The target is a DUF3791 domain-containing protein from Prevotellaceae.

Target sequence: MDKIRYINMCITQFGKAFGMPSDMSFNYLKEHKALDFIDECYAAEHLLSLDDAIHDMLIISRRNGGTI

Starting minibinder sequence: NLLKEDDKWMINNAIVLIHMALEMKFNSDDKKEYILELAYLMDVDIDDIDTDDTDDTDDTEDIKEKGDKAVKALKNGDDPKDAAKEFIKAVLA

Backbone model:
Amino acid sequence: MDKIRYINMCITQFGKAFGMPSDMSFNYLKEHKALDFIDECYAAEHLLSLDDAIHDMLIISRRNGGTI
Amino acid sequence: NLLKEDDKWMINNAIVLIHMALEMKFNSDDKKEYILELAYLMDVDIDDIDTDDTDDTDDTEDIKEKGDKAVKALKNGDDPKDAAKEFIKAVLA
């Protein structure tokens, strides 16, 4: 459960940071492989500050076609 | 309105869990874990859910529709616990 709650928090807080409803944030991060990234790198990412994790998701999304 | 802020947090997390259960394929067991977390978040008692199916459900075609209804109910405040329970029931059946 800790991993699922962490990923949920990443999605909702990414949406908050960029002014997206949570379902838009979910779709954006999923489509641009940021959720795959957080899942695969959970061991390292959950030890970072939330701001650092959000920044990493933004970088990964941009590398995979994200426009924000 | 502290309850209003708690409800907003719960609503946003529930919406994401439903989307994850419908659309994420991290592995074959993840869907059940999303559903158990959703039940915990929304205070749905899964022990009351009859998993032997009452034949009034068509589980394979209903899950997406019930998930969409649950998200809509969460956004509109239209009995979201009941809608989430119907989605949870469909997935766990």

All structures and binding effects described here are predicted by computation, and none has been measured.

The first mutant carries H19V and L36V. His19, on the binder's first helix, lies against the target's Asp23 and Phe26, while Leu36, on the second helix, has no regular partner. The mutant is predicted to bind far more weakly than the starting design, which remains the incumbent. Val19 keeps Phe26 but loses Asp23, Val36 meets target Met1, and binder Asn13 loses a hydrogen bond to target Asn8. Valine may be too short for position 19, though either substitution could be responsible.

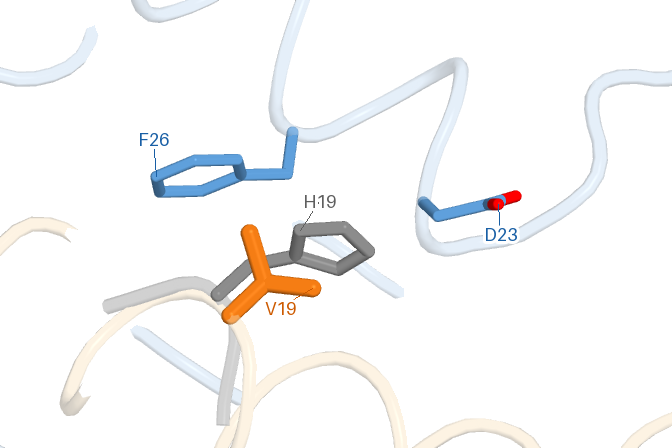
H19V beside target Asp23 and Phe26, with the old side chain in gray, the new one in orange and target residues in blue. These views use one predicted model apiece and draw its polar contacts as dashes; only those that persist from model to model count as bonds in the text.

The second mutant combines N13K with H19L. Binder Asn13 rests against target Asn8 and hydrogen-bonds to it, and His19 spans target Asp23 and Phe26. This is a far poorer predicted binder. It cannot be placed reliably on the target, so there are no new contacts to explain the loss.

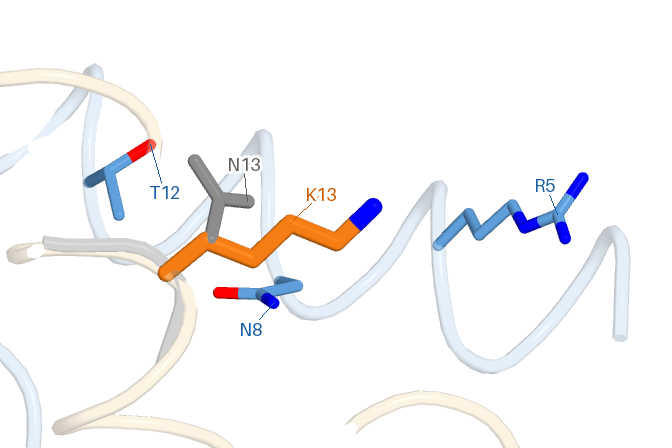
N13K laid onto the earlier design's pose, with target Arg5, Asn8 and Thr12.

N13L alone replaces the same amide, the partner of target Asn8, with a hydrocarbon. Predicted binding is much weaker. Leu13 keeps a backbone hydrogen bond to Asn8, but its side chain lies against target Thr12 instead. The likely inference is that Asn8 is better served by a polar neighbour that stays in contact with it.

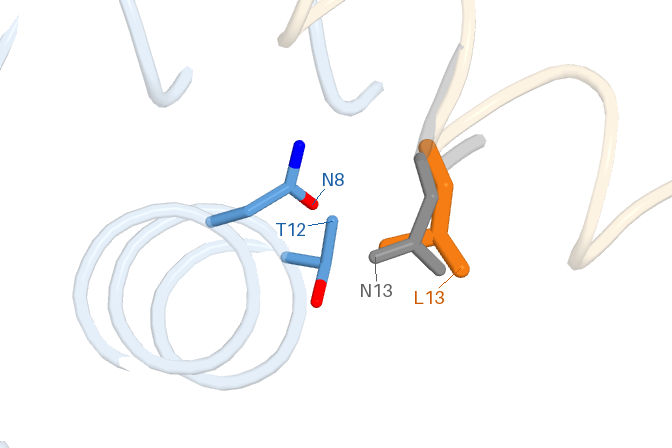
N13L with target Asn8 and Thr12.

Next come N12D and H19L, both on the first helix, where Asn12 touches target Ser22 and His19 touches target Asp23 and Phe26. The mutant is predicted to bind more tightly, and it becomes the incumbent. Both new residues keep the old partners, and binder Lys75, already salt-bridged to Asp23, now also nestles against it. Leucine may cover the aromatic ring better than histidine does, but its share cannot be separated from that of Asp12.

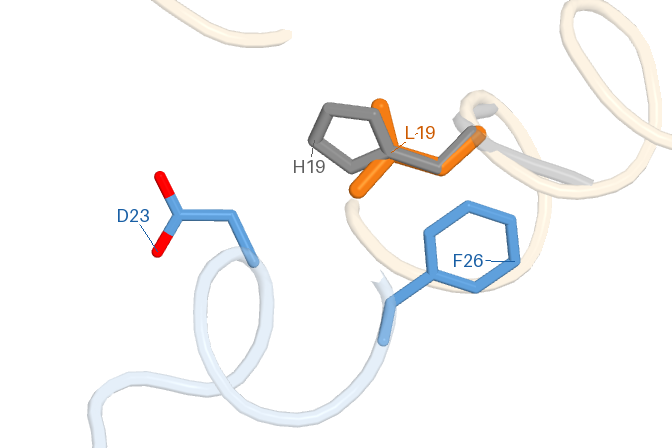
H19L with target Asp23 and Phe26.

L19I and Y34H change the leucine over target Asp23 and Phe26 and a second-helix tyrosine that leans on target Ile4. The result is a much poorer predicted binder. Both positions keep their partners and binder Met20 gains target Ile7 and Ile11, but target Asn8 loses its Met20 contact and a hydrogen bond, and binder Ile15 leaves Asp23. Isoleucine branches close to the backbone and may unsettle the helix, while histidine offers Ile4 less hydrophobic surface.

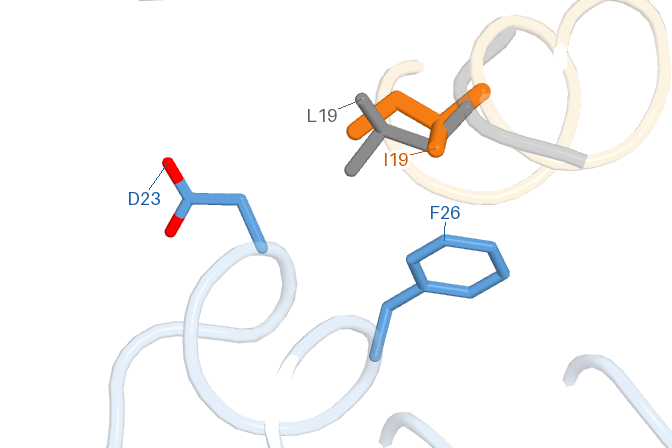
L19I with target Asp23 and Phe26.

L19E alters that leucine again, together with E33K at a glutamate touching target Met1. This mutant is predicted to bind far more weakly. Glu19 puts a negative charge beside target Asp23, and repulsion is a plausible cause. Binder Ile15 loses Asp23 and contacts around target Asn8 thin out. Lys33 reaches target Ile4 and binder Glu23 forms a salt bridge with target Lys30, evidently without compensating.

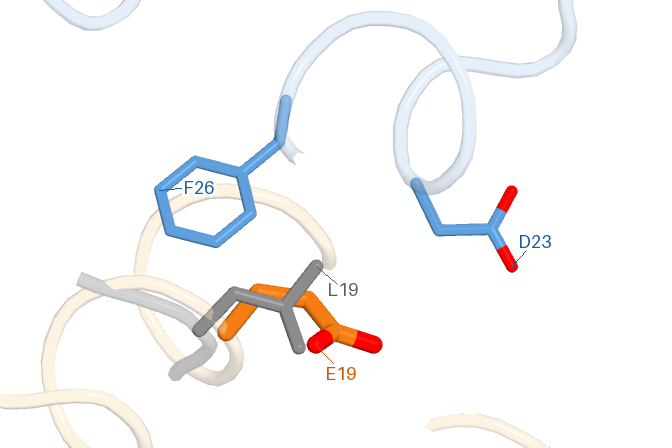
L19E with target Asp23 and Phe26.

N13Q lengthens the amide that hydrogen-bonds to target Asn8. Predicted binding is about the same, and the incumbent keeps Asn13. Gln13 loses the side-chain hydrogen bond but retains the backbone one and still lies against Asn8. Set beside N13L, this suggests that a polar side chain in contact with Asn8 matters more than that particular bond.

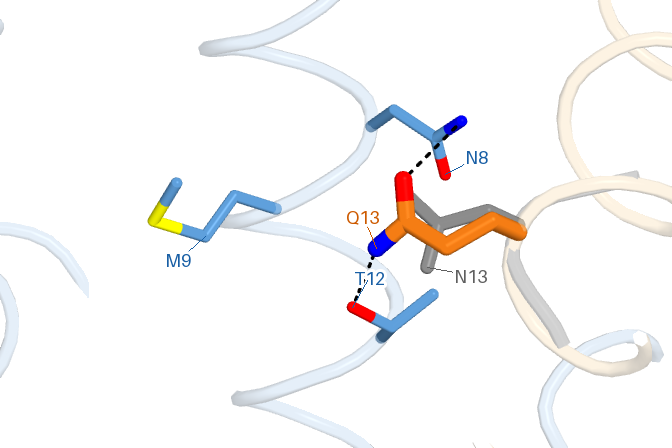
N13Q with target Asn8, Met9 and Thr12.

Y40D replaces a second-helix tyrosine that only grazes target Arg5. The mutant is an equivalent predicted binder and is not kept. Asp40 forms a salt bridge with Arg5, and binder Leu36 meets target Met1. A new charge pair may gain little here because both partners must give up favorable interactions with water.

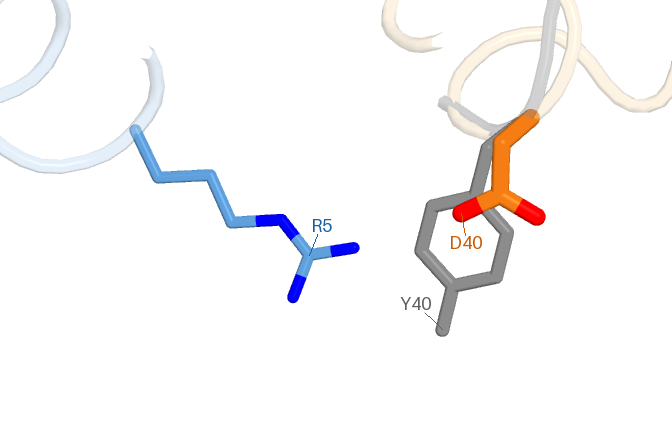
Y40D with target Arg5.

E33N shortens and neutralizes the binder glutamate resting on target Met1. Predicted binding hardly changes, so Glu33 stays. Asn33 only brushes target Met1 and Ile4, which suggests that the original contact contributes little.

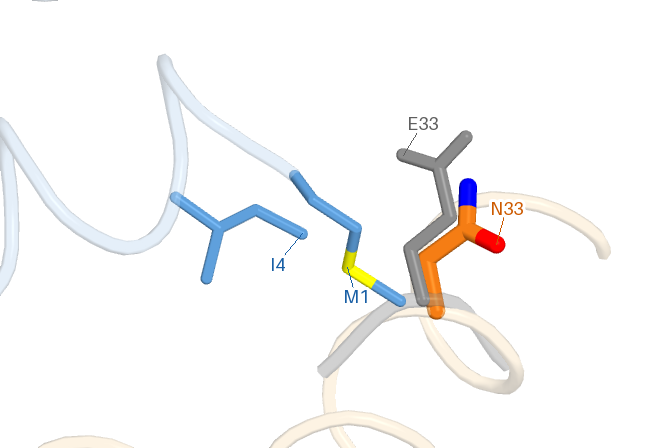
E33N with target Met1 and Ile4.

E23D and E37F are tested together. Binder Glu23 lies against target Phe26 and Lys30, while Glu37 touches target Ile4 and forms a salt bridge with Arg5. The mutant is predicted to bind about as tightly as the incumbent, which stands. The binder's new Asp23 pairs with Lys30, and Phe37 gives up the Arg5 bridge to lie against target Arg5 and Asn8. Binder Met20 gains target Ile7 and Ile11 as Asn13 loses a hydrogen bond, so gains and losses may cancel.

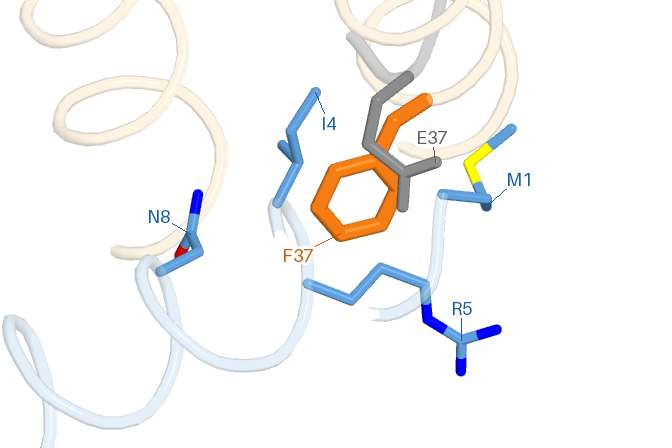
E37F with target Met1, Ile4, Arg5 and Asn8.

I15K puts a positive charge where the binder's isoleucine sits against target Asp23. The mutant is predicted to bind more weakly. Lys15 scarcely reaches Asp23 and makes no salt bridge, and binder Lys75 loses its close fit there. Since Lys75 already supplies a countercharge, a second lysine probably offers less than the isoleucine's contact does.

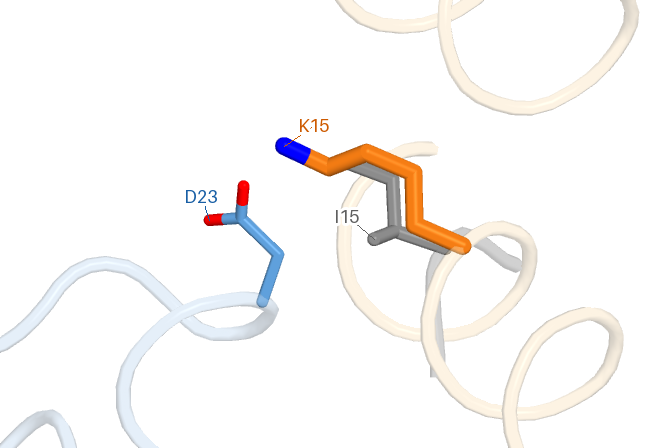
I15K with target Asp23.

D12N restores the starting residue beside target Ser22, and L19R replaces the leucine on target Asp23 and Phe26. The pair gives a poorer predicted binder. Yet Asn12 keeps Ser22, and Arg19 touches Phe26, forms a salt bridge with Asp23 and hydrogen-bonds to target Asn27. These contacts do not explain the decline, which may reflect the cost of burying a charge or the loss of Asp12.

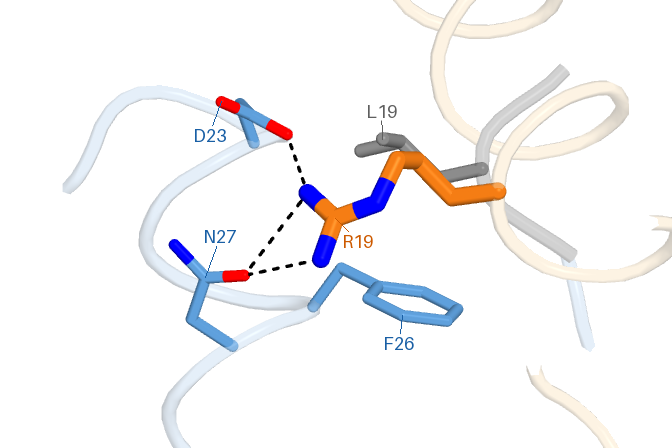
L19R with target Asp23, Phe26 and Asn27.

Y34V trims the binder's aromatic residue on target Ile4 to a small aliphatic one. This mutant is predicted to bind more tightly and becomes the incumbent. Val34 still touches Ile4, binder Met20 gains target Ile4 and Ile7, and the binder's own Phe26, in a loop, also reaches Ile4. Asn13 loses its backbone hydrogen bond to the target. Removing the bulky ring probably lets neighbouring hydrophobic side chains close around Ile4.

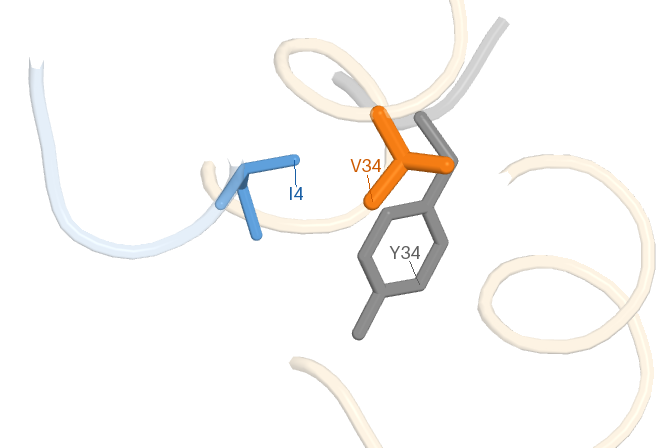
Y34V with target Ile4.

K25V and E37Y change a loop lysine that skims target Asp39 and the glutamate paired with target Arg5. Predicted binding is far weaker. The binder shifts, Val25 has no lasting partner, and Tyr37 turns to target Ile4. Binder Asn13 loses side-chain contact with target Asn8, and binder Met24 leaves target Phe26. The tyrosine may crowd the cluster around Ile4, although its effect is not isolated.

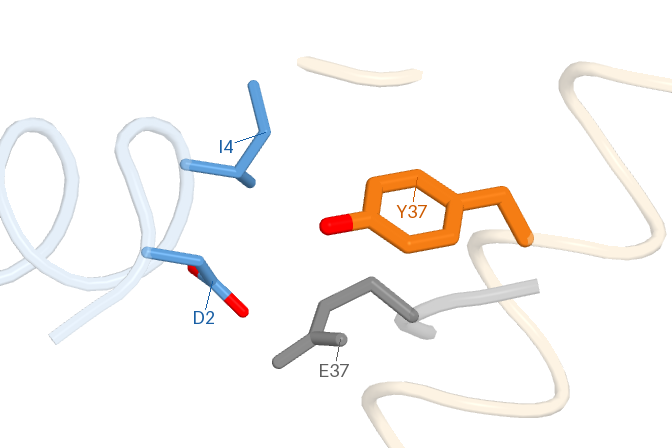
E37Y with target Asp2 and Ile4, the old binder laid onto the new pose.

L19M and F26Y alter the leucine on target Asp23 and Phe26 and the loop phenylalanine on target Ile4. The mutant is neither a better nor a poorer predicted binder, and the incumbent is retained. Both replacements keep their partners. A few contacts appear at target Met1 and Thr12, while binder Asp30 loses its salt bridge to target Lys3. Methionine, hydrophobic and unbranched, seems a reasonable stand-in for leucine.

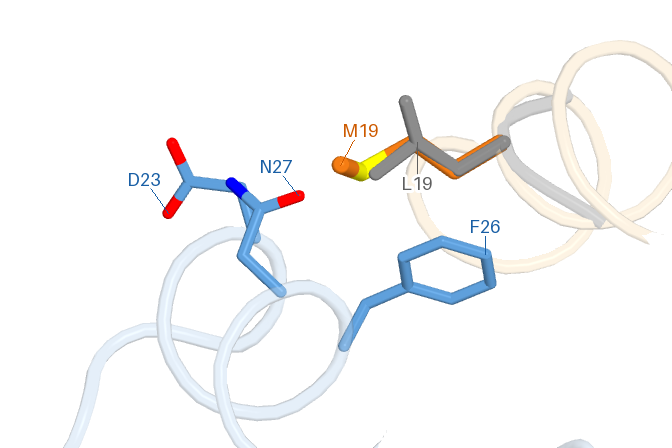
L19M with target Asp23, Phe26 and Asn27.

E23Y and E33W put aromatic rings in place of binder Glu23, which touches target Phe26, and Glu33, now near the like charge of target Asp2. The mutant is predicted to bind much more weakly. It adopts a different pose, with Tyr23 off the target and Trp33 against target Ile7, Leu35 and Asp39. One or both rings probably fit poorly in the original arrangement.

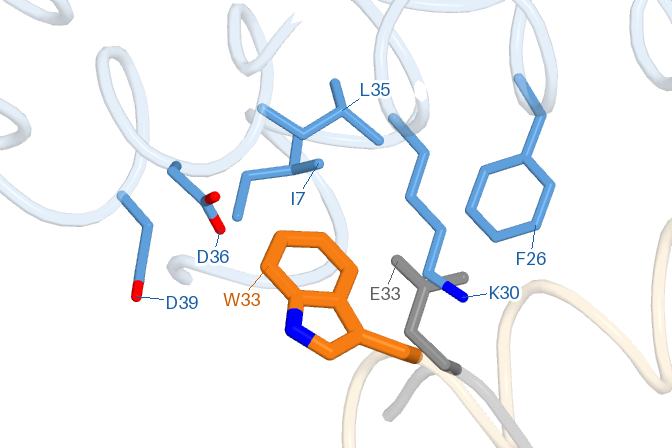
E33W with target Ile7, Phe26, Lys30, Leu35, Asp36 and Asp39, the old binder laid onto the new pose.

L19N makes the residue on target Asp23 and Phe26 polar, and V34I enlarges the one on target Ile4. This is a poorer predicted binder. Asn19 keeps only Phe26, Ile34 stays on Ile4, and the bridge from binder Asp30 to target Lys3 disappears. Reduced hydrophobic cover at position 19 is one likely cause, and extra bulk at 34 may contribute.

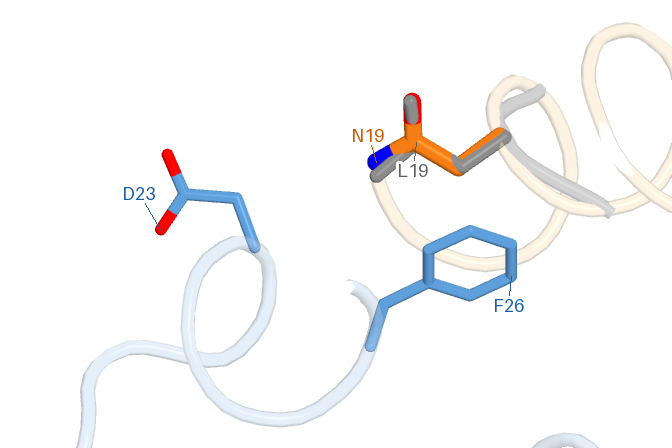
L19N with target Asp23 and Phe26.

W9D and E37D replace a first-helix tryptophan with no consistent partner and the glutamate bridging to target Arg5. The mutant is a better predicted binder, and both substitutions pass into the incumbent. Asp9 forms a salt bridge with target Lys16. Asp37 loses Arg5 and sits near the negative target Asp2, and binder Asn13 loses a hydrogen bond to Asn8. The contacts make the new bridge the easier explanation, but neither substitution is tested alone.

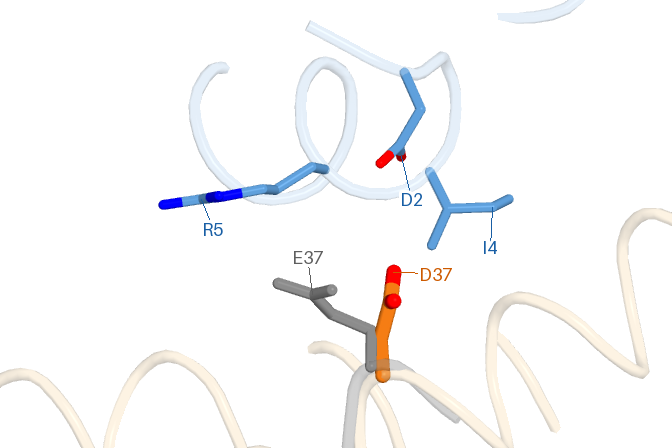
E37D with target Asp2, Ile4 and Arg5.

L19I is now paired with M24F. Binder Leu19 covers target Asp23 and Phe26, and Met24, in the loop, touches target Phe26 and Leu35. The mutant is predicted to bind far more weakly. Ile19 keeps its partners and Phe24 adds target Asp36 and Asp39, but binder Met20 loses target Ile4 and Ile7. Branching near the backbone at 19, a rigid ring at 24, or both may pry the hydrophobic centre apart.

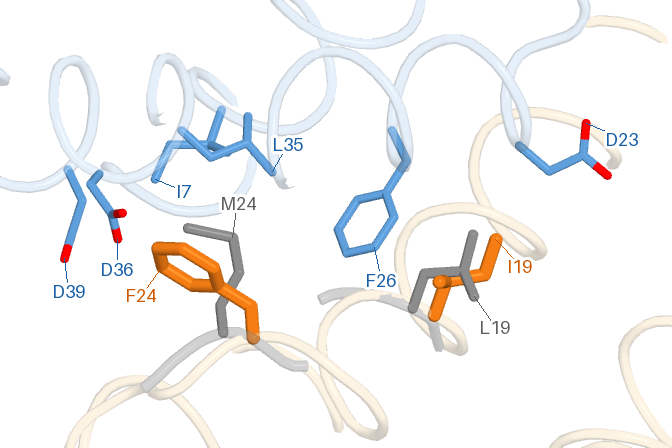
M24F and L19I with target Ile7, Asp23, Phe26, Leu35, Asp36 and Asp39.

The best design overall carries W9D, N12D, H19L, Y34V and E37D, and is predicted to bind far more tightly than the start, with a confidently modelled interface.

Final sequence: NLLKEDDKDMIDNAIVLILMALEMKFNSDDKKEVILDLAYLMDVDIDDIDTDDTDDTDDTEDIKEKGDKAVKALKNGDDPKDAAKEFIKAVLA

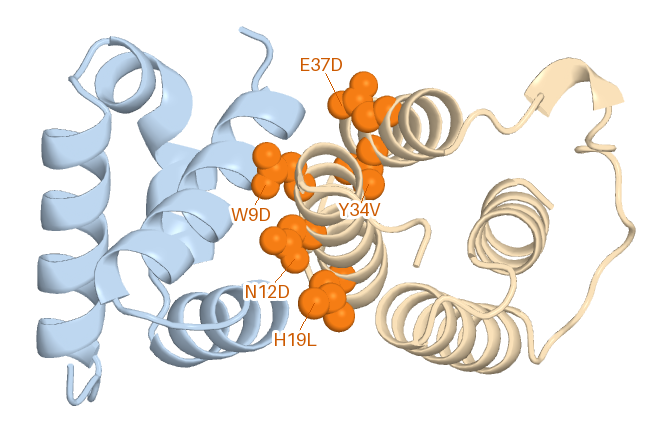
The final complex, with the target in pale blue, the binder in pale orange and side chains that differ from the start as orange spheres.

Against this target, the predictions favor a closely fitted hydrophobic centre. Binder Val16, Leu19, Met20, Met24, Phe26 and Val34 together cover the target's Ile4, Ile7, Ile11, Phe26 and Leu35. Position 34 does better with a small valine than with tyrosine, the only gain traced to a single substitution. Position 19 appears to suit leucine or methionine. Every mutant with valine, isoleucine, asparagine, glutamate or arginine there fares worse, though always alongside another substitution.

Around that centre, the predictions favor an amide at binder position 13 beside target Asn8, and isoleucine over lysine at 15. The best design also places Asp9 by target Lys16, Asp12 by Ser22, Asp30 by Lys3 and Lys75 by Asp23, although an added salt bridge does not by itself ensure tighter predicted binding. The changes to avoid are leucine at 13, a charge at 19, and added aromatic bulk that shifts the binder or draws Met20 away from its hydrophobic partners.